# Fitting a helical minibinder to a MIP18 family-like protein

An exposed β-sheet poses a chemical problem: a binder must cover its nonpolar side chains without stranding the polar and charged groups among them. Here the sheet and its flanking helices belonged to a MIP18 family-like domain-containing protein from a Rickettsiales bacterium. Every structure and binding outcome described here was computed, not measured.

Target sequence: MIDAQLNATLDDITDHQETRLEYINHITEKLKTCYDPEISTDIYTLGLIYDVKVTEARHVFVLQTLTSAFCPAVDDIVNGVKMAVESIPGLKCTVRVTMTPMWTRDMIDPEIRELMGL

Starting 70-residue binder: GSLMEYAWELLMRLLRMIDAGEDSEEVFDEFLELMEELEEDEDLSEQDRRFVRELREVVREFLREVRRRQ

Here is the predicted structure of the unmutated complex.
């Protein structure tokens, strides 16, 4: 999840931020089409996306994690994220995988976690 | 924390400088030197190593763009 809410100041929002918000919204919708192979829920709802940055040059940097350090599908997940973001015209995407902080099920929205029986 | 987390923070600083039109050449040089150091780090995961290789090429492209603006 992008934490733009309290990290953005009024100064940061004023001039270029409307276009970036539109891209961030589009990127978020695309990330919701990327699914975790083990939990069968999209990686955005699972809380696996730690940060998304969009530059003026329309390059997108995604910081993500995995549900397990030993995920055998990591390359497929990463490529899926890259392809999903790049389906938005004019964007290029670079993905970083981190295990810091380690993902836990508490990072899922509590209401959705309850629906999943977790 | 790690050298990779420092690299991520330095990248974010570089991107803000580019967007603001600030003189970023020294920060570009520092960043590229850091990428070379990371590529030689035996303890990097394969994912981090792939990220470093891709990032170096992306940042070189940004530098070419900045230089064209003179």

The binder faced the site with helices 1 and 3. Each candidate carried one or more swaps in the binder and was compared with the template, the best design up to that point.

## Candidate 1: E5S, D19T, F62I

Due to E5S, D19T and F62I together, the predicted interaction was undermined. In helix 1, binder E5 had only grazed target R96 and T100, while D19 had formed a salt bridge with target R20, which threonine cannot do. In helix 3, F62 had rested on target H59 and F61. The variant could not be placed reliably, so its new contacts were unknown.

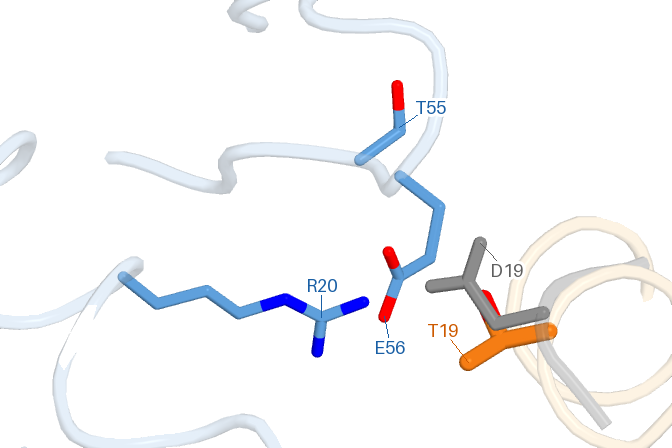
D19T near target R20, T55 and E56, with the variant laid onto the template's pose, the old side chain gray, the new one orange and target residues blue. The close-ups each come from a single predicted structure, whose polar contacts are dashed; a bond that most other predictions lack is treated as absent in the text.

## Candidate 2: F51Q, F62Y

With F51Q and F62Y in place, the binder plausibly bound worse, according to the prediction. Binder F51, in helix 3, had lain against T94 and R96 on a target strand. Glutamine removed that ring, while tyrosine added a hydroxyl to the ring at 62. Either could have disturbed nonpolar packing, but no trustworthy pose emerged to check.

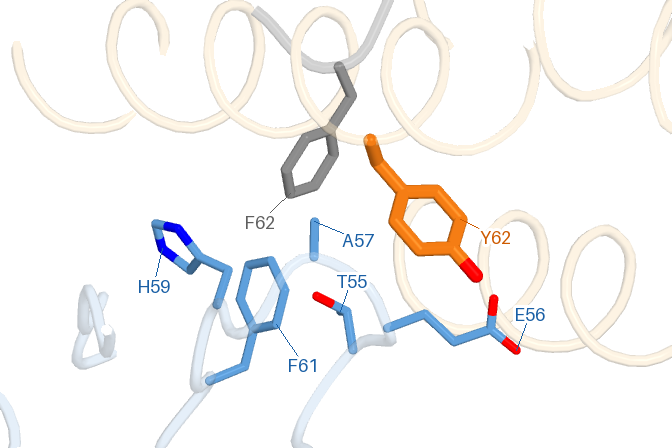
F62Y beside target T55, E56, A57, H59 and F61.

## Candidate 3: E5R, D19N, V58L

The E5R, D19N, V58L variant probably bound worse, as modelled. It put a positive charge near target R96, neutralized the partner of target R20, and enlarged a helix 3 side chain that had touched target H59. Repulsion, a missing salt bridge and crowding were all possible causes, and the uncertain placement left them unresolved.

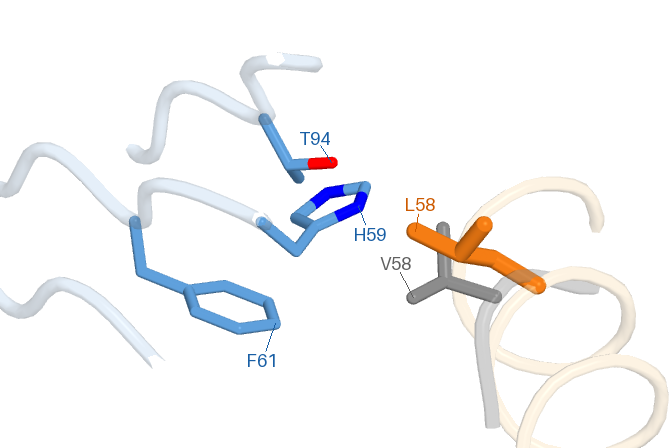
V58L near target H59, F61 and T94, with the variant laid onto the template's pose.

## Candidate 4: R50A, F51Y

The swaps R50A and F51Y undermined the computed interaction. Binder R50, in helix 3, had paired with D75 on a target helix, and alanine offered neither the charge nor the reach. Tyrosine kept a ring at 51 but added a polar tip. With no dependable model of the complex, neither swap could be singled out.

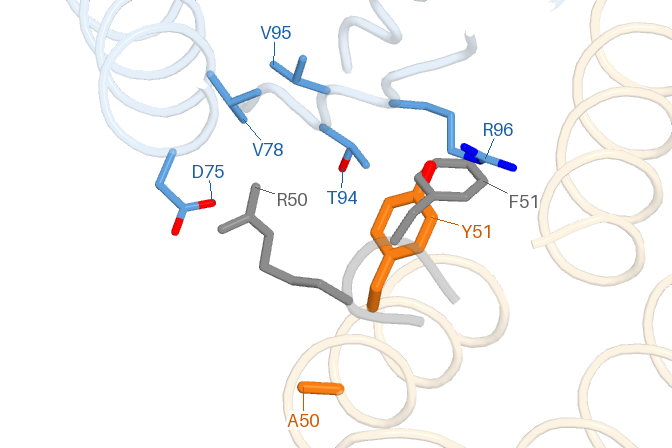
F51Y and R50A with target D75, V78, T94, V95 and R96.

## Candidate 5: M4Q, L11W, L15W

With M4Q, L11W and L15W in helix 1, the binder was expected to bind worse. Binder M4 had merely brushed target R96, but both leucines had packed against target F61, and L15 against target T55 too. Two tryptophans may have been too bulky for this patch, although the binding arrangement was too uncertain to show it.

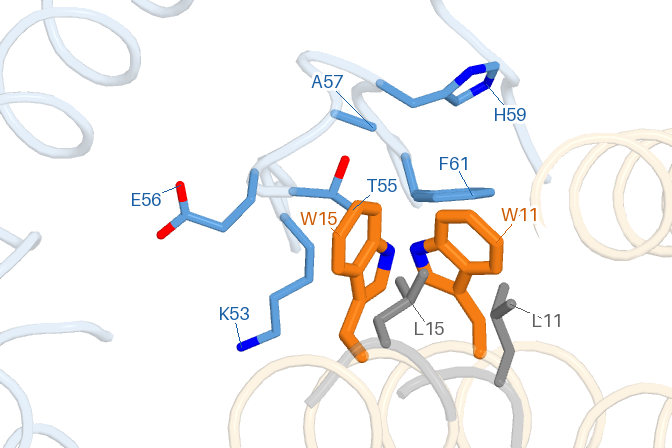
L15W and L11W near target K53, T55, E56, A57, H59 and F61, with the variant laid onto the template's pose.

## Candidate 6: E5L, D19E

The E5L, D19E variant was predicted to bind worse. Leucine removed an acid near target R96. Binder D19 had bridged to target R20 and hydrogen-bonded to the backbone of target E56, close to that residue's own negative charge. Glutamate kept the charge but extended it by one carbon. Its contacts could not be established, since no convincing pose was found.

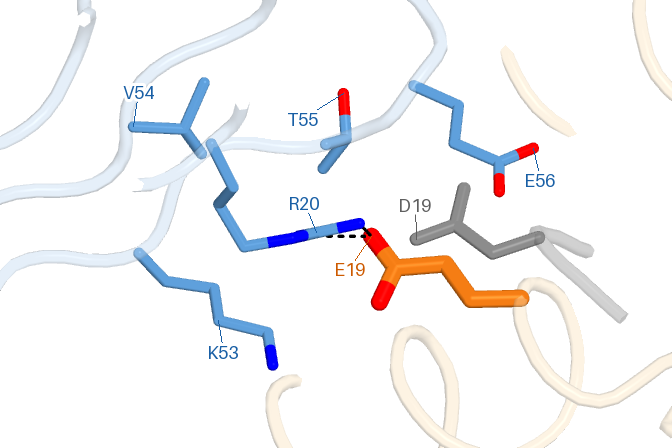
D19E beside target R20, K53, V54, T55 and E56.

## Candidate 7: M4F, D19E, L55Y

Together, M4F, D19E and L55Y weakened the modelled interaction. Besides lengthening the acid at 19, they introduced rings at peripheral position 4 and at 55 in helix 3, where leucine had touched target F61. Crowding against that target ring was conceivable, but this complex also remained poorly defined.

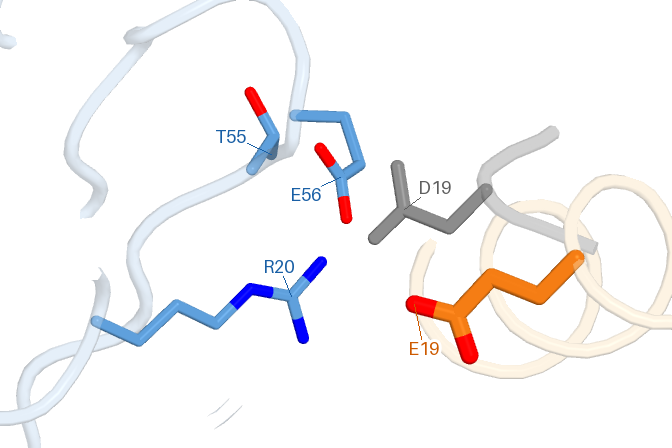
D19E near target R20, T55 and E56, with the variant laid onto the template's pose.

## Candidate 8: Q47G

With Q47G alone, the binder plausibly bound worse in the prediction. Binder Q47, early in helix 3, had packed against target V74 and hydrogen-bonded to target D75. Glycine has no side chain for either job and tends to loosen helices. Both effects may have mattered, though no reliable pose was available. The starting design remained the template.

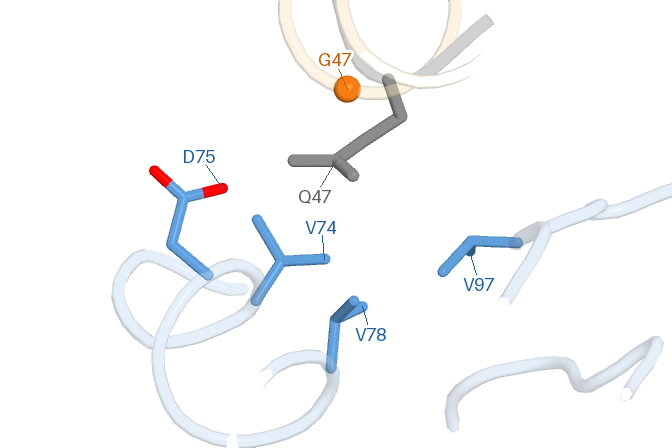
Q47G with target V74, D75, V78 and V97.

## Candidate 9: E5D, S24A

The E5D, S24A variant bound far better, by prediction. Where binder E5 had hardly reached the target, D5 formed a salt bridge with target R96, suggesting that the shorter acid held its charge in a more useful place. Binder R50 also gained a hydrogen bond to target N79. Loop position 24 made no steady target contact as serine or alanine, but an indirect contribution could not be excluded. Both swaps entered the template.

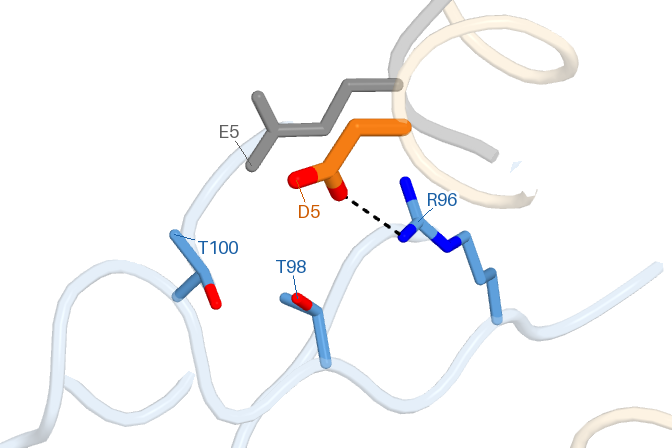
E5D near target R96, T98 and T100.

## Candidate 10: L32F

Due to L32F, the predicted interaction was reinforced. Neither residue at this helix 2 position contacted the target steadily. Elsewhere, binder W8 and V58 gained packing against target F61, while the hydrogen bonds from binder Q47 to target D75 and binder R50 to target N79 disappeared. The larger side chain may have adjusted how the binder's helices sat together. F32 was carried forward.

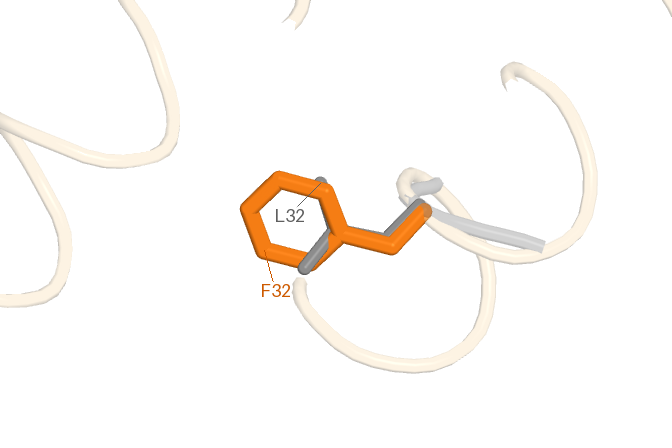
L32F, with no target residue close enough to be drawn.

## Candidate 11: L3E, E46R, L55A

With L3E, E46R and L55A in place, the binder was expected to bind better. Position 46 in helix 3 went from no steady contact to a salt bridge with target D75, a natural partner for arginine. Binder R50 gave up that bridge and regained target N79, and Q47 recovered its hydrogen bond to target D75.

Position 3 stayed off the interface. Binder A55 and V58 lost contact with target F61, and binder F51 with target V95. The polar gains may have outweighed the lost packing, but no swap was tested alone. All three joined the template.

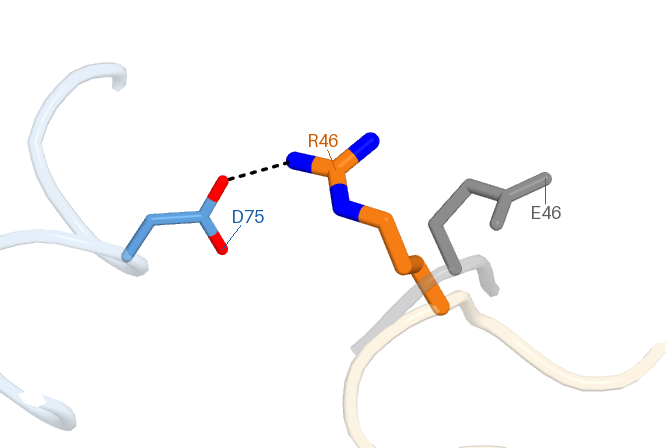
E46R with target D75.

## Candidate 12: F51N, F62I

The F51N, F62I variant was computed to bind far worse. Binder N51 kept target T94 and hydrogen-bonded to the backbone of target V95, but lost the ring's packing on target R96. Binder F62 had covered target T55, A57, H59 and F61, whereas I62 reached only T55. The bridge from binder R46 to target D75 also vanished. New contacts, including a bridge from binder D48 to target R96, apparently did not compensate.

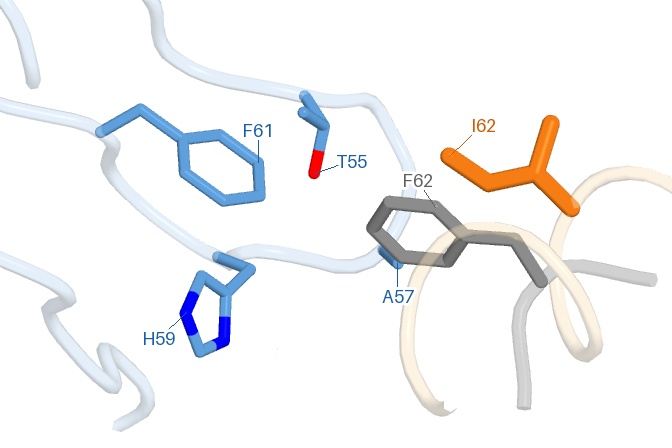
F62I with target T55, A57, H59 and F61.

## Candidate 13: E54V, F62I

The pair E54V and F62I undermined the predicted interaction. Binder E54, in helix 3, had formed a salt bridge with target K82 and a hydrogen bond with target T94. Valine could make neither and leaned on target H59 instead. Binder I62 touched target T55, E56 and A57 but again missed H59 and F61, and binder Q47 left target V74 and V97. Either swap could have caused the decline.

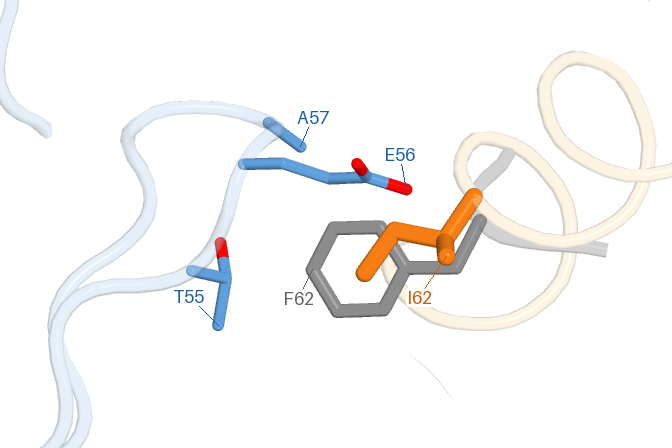
F62I near target T55, E56 and A57, with the old binder laid onto the new pose.

## Candidate 14: V58D

With V58D alone, the modelled binding was far worse. Valine had simply packed on target H59. Aspartate touched target H59, F61 and K92, with a salt bridge to K92 and a hydrogen bond to target T94. Meanwhile, binder E54 lost its own bond to T94, and binder F62 lost target H59 and F61. The likely costs were displaced neighbours and a charge partly stripped of water beside an aromatic patch.

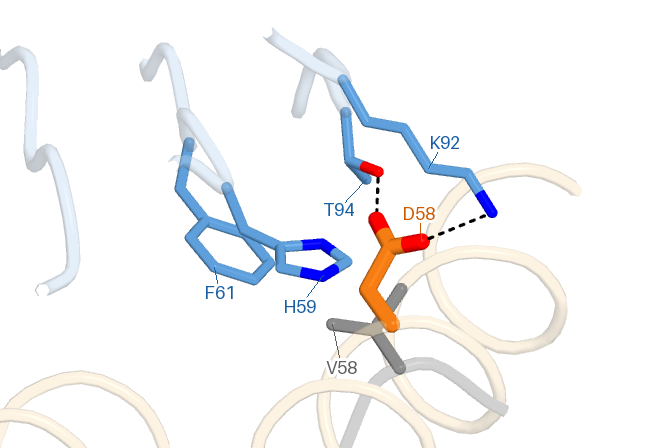
V58D among target H59, F61, K92 and T94.

## Candidate 15: Q47N, E54I, F62Y

The Q47N, E54I, F62Y variant probably bound far worse, going by the prediction. The shorter binder N47 only skimmed target D75 and no longer packed on target V74 and V97. Binder I54 touched target T94 but lacked the acid's polar bonds. Binder Y62 hydrogen-bonded to target T55 and the E56 backbone while leaving target H59 and F61, perhaps drawn away by its hydroxyl. Binder R46 also lost target D75. The damage could not be assigned to one swap.

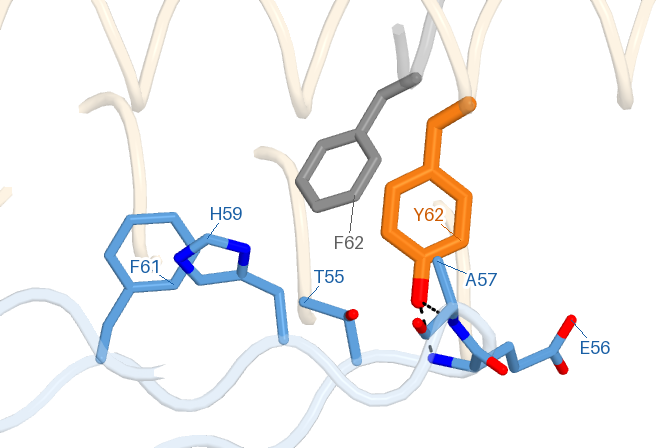
F62Y with target T55, E56, A57, H59 and F61.

## Candidate 16: D19E

Due to D19E, the computed interaction was weakened. Like the template's aspartate, glutamate bridged to target R20 and K53 and sat near the like charge of target E56. It added packing and a backbone hydrogen bond with that residue, and binder Q47 gained target V78. These contacts did not explain the decline, but it agreed with both earlier candidates carrying D19E.

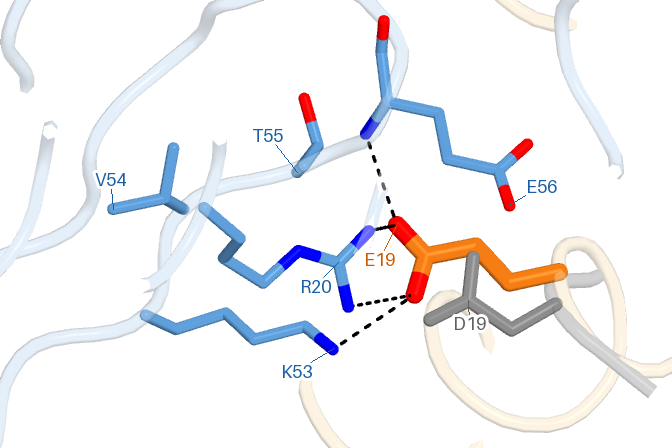
D19E near target R20, K53, V54, T55 and E56, with the old binder laid onto the new pose.

## The resulting design

Candidate 11 was the best overall, carrying L3E, E5D, S24A, L32F, E46R and L55A. Its interface was modelled with confidence, and its predicted binding was far better than that of the starting design.

Final binder: GSEMDYAWELLMRLLRMIDAGEDAEEVFDEFFELMEELEEDEDLSRQDRRFVREAREVVREFLREVRRRQ

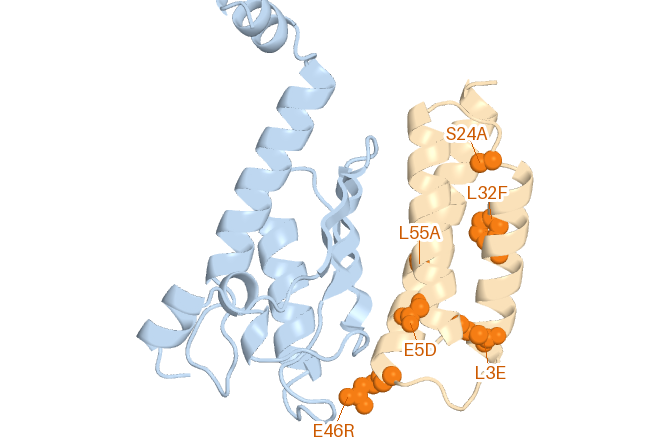
The whole final complex, with the target pale blue, the binder pale orange and side chains that differ from the start as orange spheres.

## What this target wants from a binder

The predictions favored a nonpolar centre around target F61, built from binder W8, L11, L15 and F62. Beside it, binder M12 lay on target K53, V58 on target H59, and F51 on target T94 and R96. Every candidate that replaced F51 or F62 fared worse, though always with other swaps present. Alanine was tolerated at binder position 55, and phenylalanine at 32 helped without steady target contact.

Around that centre, the predictions favored complementary charges with suitable reach: binder D5 for target R96, D19 for target R20 and K53, E54 for target K82, and R46 for target D75. Binder Q47 and R50 added hydrogen bonds to target D75 and N79. Support for D5 and R46 came only from combined swaps.

The clearest things to avoid, each tested alone, were aspartate at binder position 58, glycine at 47 and the longer acid at 19. Paired tryptophans at 11 and 15 and nonpolar residues at 54 were disfavored less directly. Overall, the predictions favored keeping the aromatic packing intact, and extra contacts did not by themselves make a better design.